Minibinder design against a Geodermatophilus sabuli cyclase

The target is a cyclase from Geodermatophilus sabuli: MVYLVSIFPVPDYDLWQTELARGTERRRRHGVTRHWVYRGSDDPNEVMMVMELASLEDAKAFLASPEAGTRAWMDRIGMEIYPTFFVGERIEEADYEDTHDPAQRA

The starting design is a 91-residue minibinder: SAEIERILREMAANSGDPARLRELARQLAAAVLARDRRAGIVPERTQVVRAMVGGELVAAELPRVTRGENEEVFAEYVDMKDALIRILMRN

Every structure and every effect on binding described here is a computational prediction, and none has been measured.

The first round makes the edit T66S, which ranks about level with the starting design. Binder Thr66 sits in a loop and rests against target Ile81. Serine, a methyl group smaller, only grazes target Glu80 and Ile81, so that packing seems to matter little. The starting design remains the current lead.

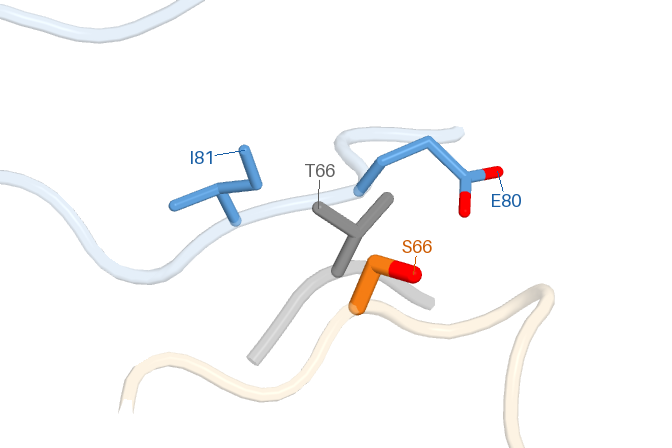
T66S beside target Glu80 and Ile81, with the old side chain in gray, the new one in orange and target residues in blue. These views use one predicted model apiece and draw its polar contacts as dashes; the text follows the consensus of the predictions, so the two can differ.

R67L ranks lower than the current lead and is dropped. In the same binder loop, Arg67 forms a salt bridge with target Asp75, hydrogen bonds to the backbone of target Met79, and lies against target Glu80, pairing with it backbone to backbone. With leucine, the binder cannot be placed reliably, plausibly because this side chain offers neither charge nor hydrogen bond donors.

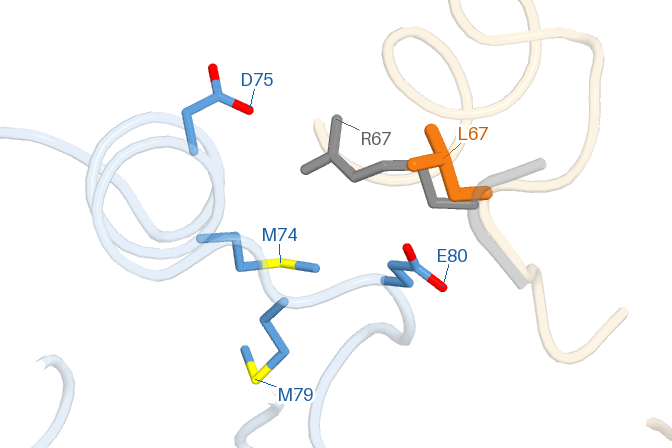
R67L with target Met74, Asp75, Met79 and Glu80.

Next comes V32T, which ranks higher and becomes the current lead. Neither valine nor threonine keeps a steady contact with the target from this position in the binder's second helix. Elsewhere, binder Gly68 gains a backbone hydrogen bond to target Glu80 and binder Ile85 meets target Leu63, while binder Gln47 loses its hydrogen bond to target Thr84. Any benefit appears indirect.

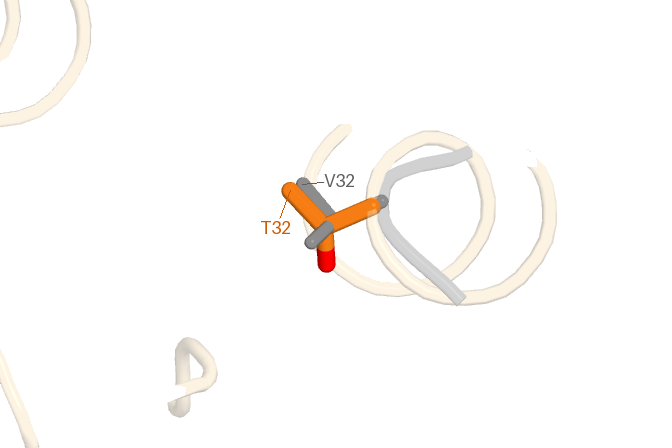
V32T, with no target residue close enough to draw.

With D82M, the design ranks lower, so aspartate stays. Binder Asp82, in the third helix, sits against target Thr70 and hydrogen bonds to its backbone and side chain, as well as to target Tyr82. The methionine variant has no dependable predicted placement, suggesting that this spot needs a polar group.

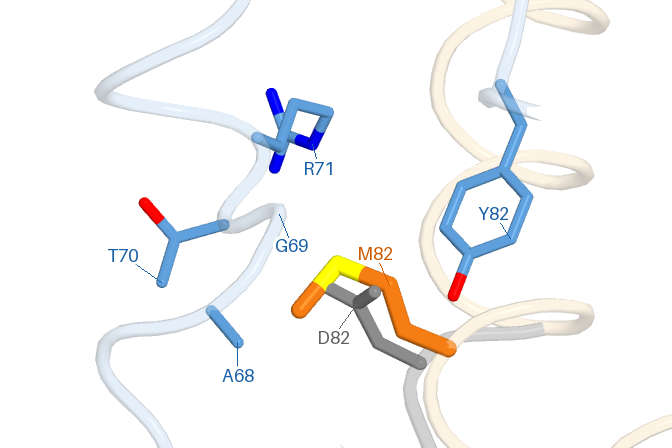
D82M among target Ala68, Gly69, Thr70, Arg71 and Tyr82.

K81M ranks much higher and joins V32T in the current lead. Both lysine and methionine lie against target Tyr82 from the binder's third helix. Methionine probably suits the aromatic ring because it remains long and flexible without bringing a charge into the contact. Binder Arg67 also gains a hydrogen bond to the backbone of target Met74, while binder Gln47 and Asp82 lose theirs to the backbones of target Pro83 and Thr70, respectively.

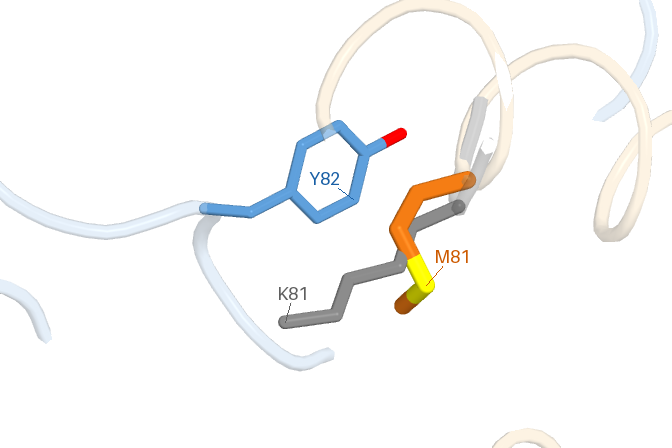
K81M next to target Tyr82.

The R67E round ranks lower and is set aside. Glutamate keeps the backbone pairing and packing with target Glu80, but loses arginine's salt bridge and its hydrogen bonds to the backbones of target Met74 and Met79. Binder Gly68 also lets go of target Glu80. The edit puts a negative charge near target Asp75 and Glu80, so repulsion likely adds to the cost.

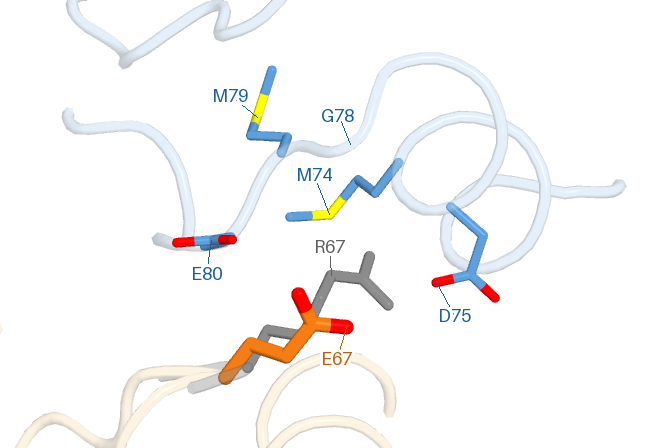
R67E with target Met74, Asp75, Gly78, Met79 and Glu80.

T66S, now made on the lead carrying V32T and K81M, leaves the ranking essentially unchanged and is not kept. Threonine's packing against target Ile81 again gives way to a glancing contact with target Glu80 and Ile81. The methyl group looks dispensable in both backgrounds.

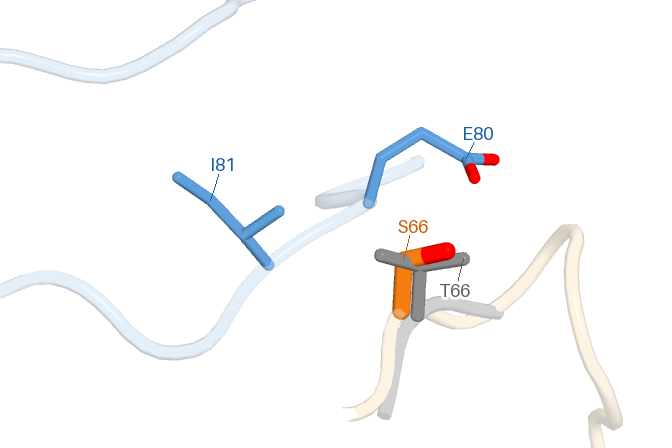
T66S near target Glu80 and Ile81.

F74L ranks much lower and is discarded. From the third helix, binder Phe74 lies across target Met74, Glu80 and Ile81, whereas leucine only brushes target Met74, Met79 and Glu80. The smaller side chain apparently cannot fill the ring's space. Binder Gln47 and Asp82 regain their hydrogen bonds to the backbones of target Pro83 and Thr70, but this does not compensate.

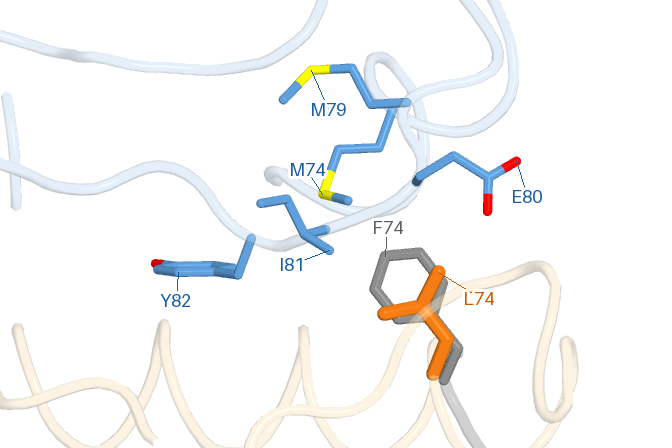
F74L among target Met74, Met79, Glu80, Ile81 and Tyr82.

With M52Q the design ranks higher, and the edit is carried forward. Binder Met52, in the first strand, has no steady contact with the target, and glutamine only just reaches target Lys60. Binder Asp82 meanwhile loses its remaining hydrogen bond to target Thr70. A polar amide may be a better neighbor for lysine, but so faint a contact does not explain the gain.

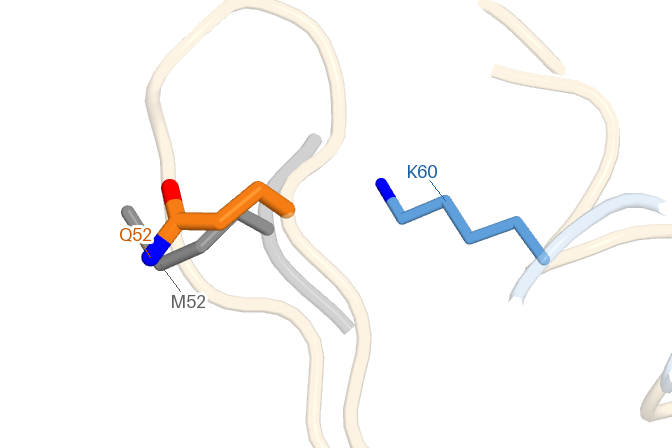
M52Q and target Lys60.

E69D ranks on a par with the current lead, which keeps its glutamate. Neither acidic residue steadily engages the target from this binder loop position, so shortening the side chain presumably changes little. The hydrogen bond from binder Asp82 to target Thr70 returns without evident benefit.

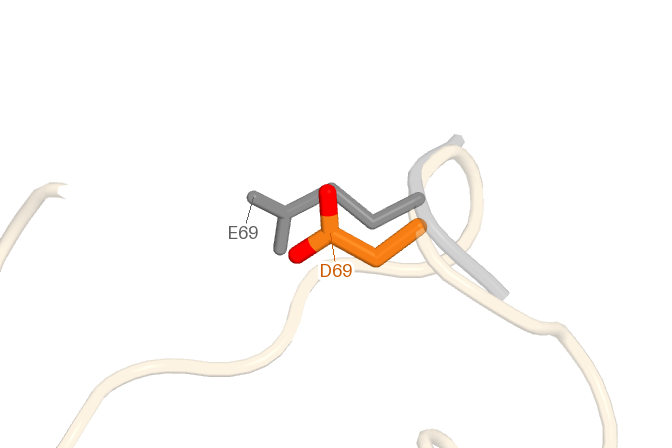
E69D, with no target residue near enough to show.

The next edit, M81N, ranks much lower, and methionine is retained. Asparagine still touches target Tyr82, but a short, polar amide probably covers the ring poorly. Binder Gln47 loses its hydrogen bond to the backbone of target Tyr82 and its packing against target Thr84, and binder Arg67 loses its bond to the backbone of target Met74. New contacts from binder Val78 and Asp82 to target Thr70 do not make up the difference.

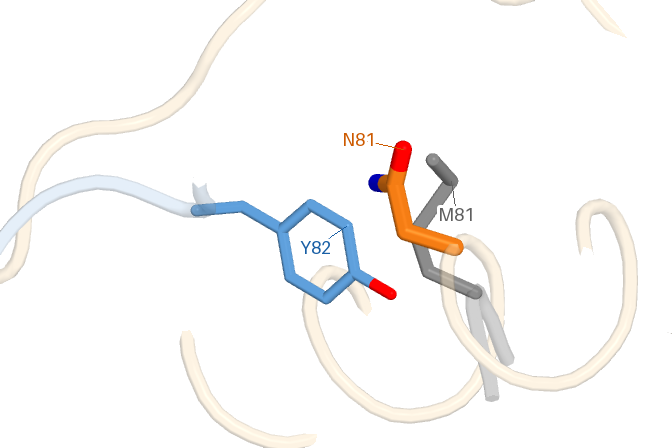
M81N beside target Tyr82.

F74Y ranks lower and is not adopted. Tyrosine keeps the ring's contacts with target Glu80 and Ile81 and adds a hydrogen bond to the backbone of target Met79. However, it no longer rests on target Met74, and binder Gln47 comes away from target Thr84. Accommodating a polar hydroxyl here may cost more than the new bond returns.

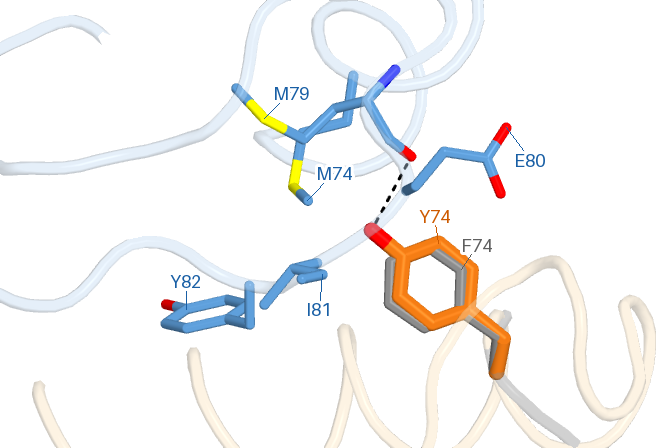
F74Y with target Met74, Met79, Glu80, Ile81 and Tyr82.

After D82N, the ranking is about the same, and the current lead stands. Binder Asp82 now sits against target Gly69 and hydrogen bonds to target Tyr82. Asparagine preserves that bond, packs against the tyrosine and bonds to the backbone of target Gly69, although binder Gln47 and Phe74 lose their packing with target Thr84 and Met74. Small size and hydrogen bonding seem to matter more here than charge.

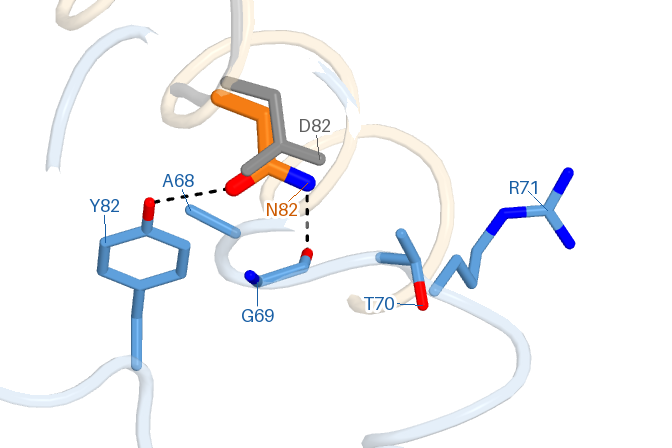
D82N among target Ala68, Gly69, Thr70, Arg71 and Tyr82.

D82F ranks much lower and is dropped. Where aspartate meets target Gly69 and Tyr82, phenylalanine leaves the complex too uncertain for contacts to be read. A bulky ring that cannot replace the hydrogen bond is probably a poor fit, consistent with the methionine result.

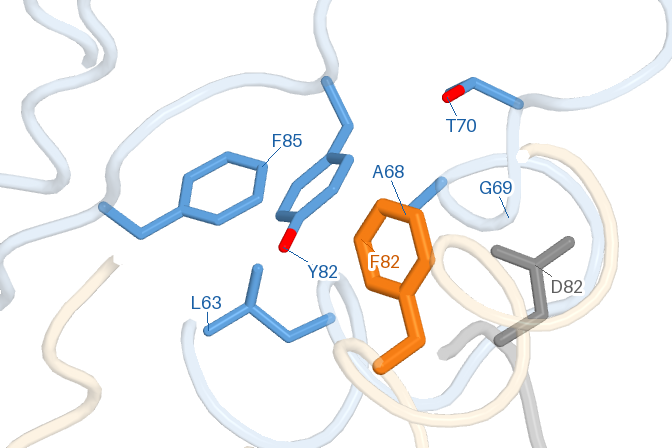
D82F with target Leu63, Ala68, Gly69, Thr70, Tyr82 and Phe85.

In the M81L round the design ranks lower, so methionine stays. Leucine also lies against target Tyr82, but binder Tyr77 loses its own contact with that residue. Being nonpolar is apparently not enough, and methionine's longer, unbranched chain may settle around the ring more easily.

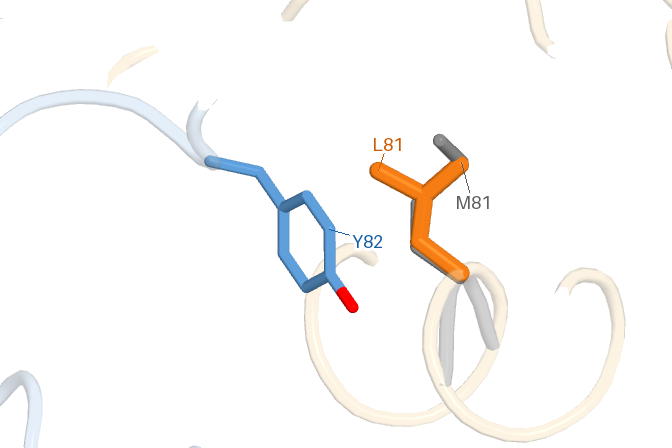
M81L next to target Tyr82.

F74V ranks much lower and is not kept. Phenylalanine's packing across target Met74, Glu80 and Ile81 shrinks to a faint touch on target Met74. Among other shifts, binder Arg67 and Gly68 lose their hydrogen bonds to target Met79 and Glu80, respectively. As with leucine, the side chain seems too small, and the nearby binder loop may lose support as well.

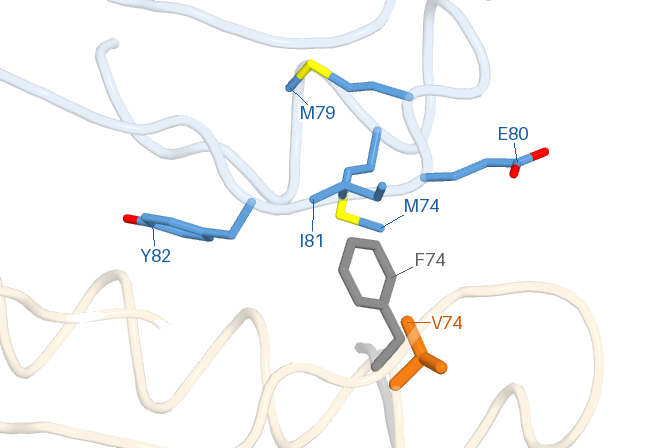
F74V among target Met74, Met79, Glu80, Ile81 and Tyr82.

The best design overall carries V32T, M52Q and K81M. It ranks much higher than the starting design, and its interface is predicted with confidence.

Final sequence: SAEIERILREMAANSGDPARLRELARQLAAATLARDRRAGIVPERTQVVRAQVGGELVAAELPRVTRGENEEVFAEYVDMMDALIRILMRN

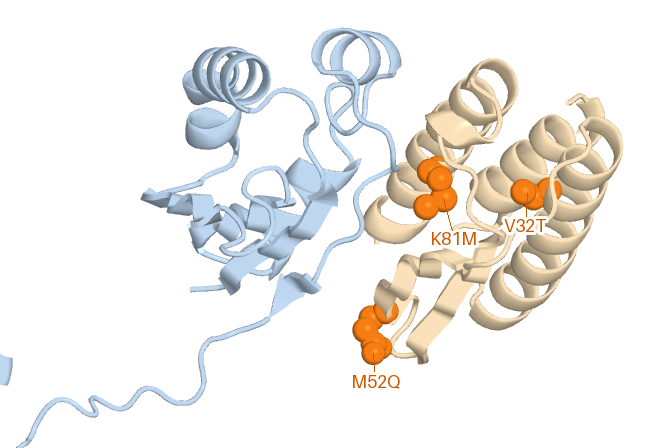
The whole final complex, with the target in pale blue, the binder in pale orange and the side chains changed from the start as orange spheres.

The predictions favor a binder that meets this target mainly through its third helix and the preceding loop. Around target Tyr82, they prefer a long, flexible, uncharged methionine at binder position 81 and a small hydrogen bonding residue, aspartate or asparagine, at 82. Binder position 74 does best with phenylalanine against target Met74, Glu80 and Ile81, and position 67 with arginine, which reaches target Asp75 and the nearby backbone. Binder Thr32 and Gln52 are also favored, for unclear reasons, while positions 66 and 69 tolerate the conservative edits tried.

Other modelled contacts were not tested by edits. Binder Tyr77 and Val78 help surround target Tyr82, binder Gln47 bonds to its backbone, binder Asp79 forms a salt bridge with target Arg71, and binder Ile85 and Met89 cover target Leu63 and Phe85.

For predicted binding, the binder residues to avoid are leucine or an acid at 67, smaller aliphatic side chains or tyrosine at 74, lysine, asparagine or leucine in place of Met81, and large nonpolar side chains at 82.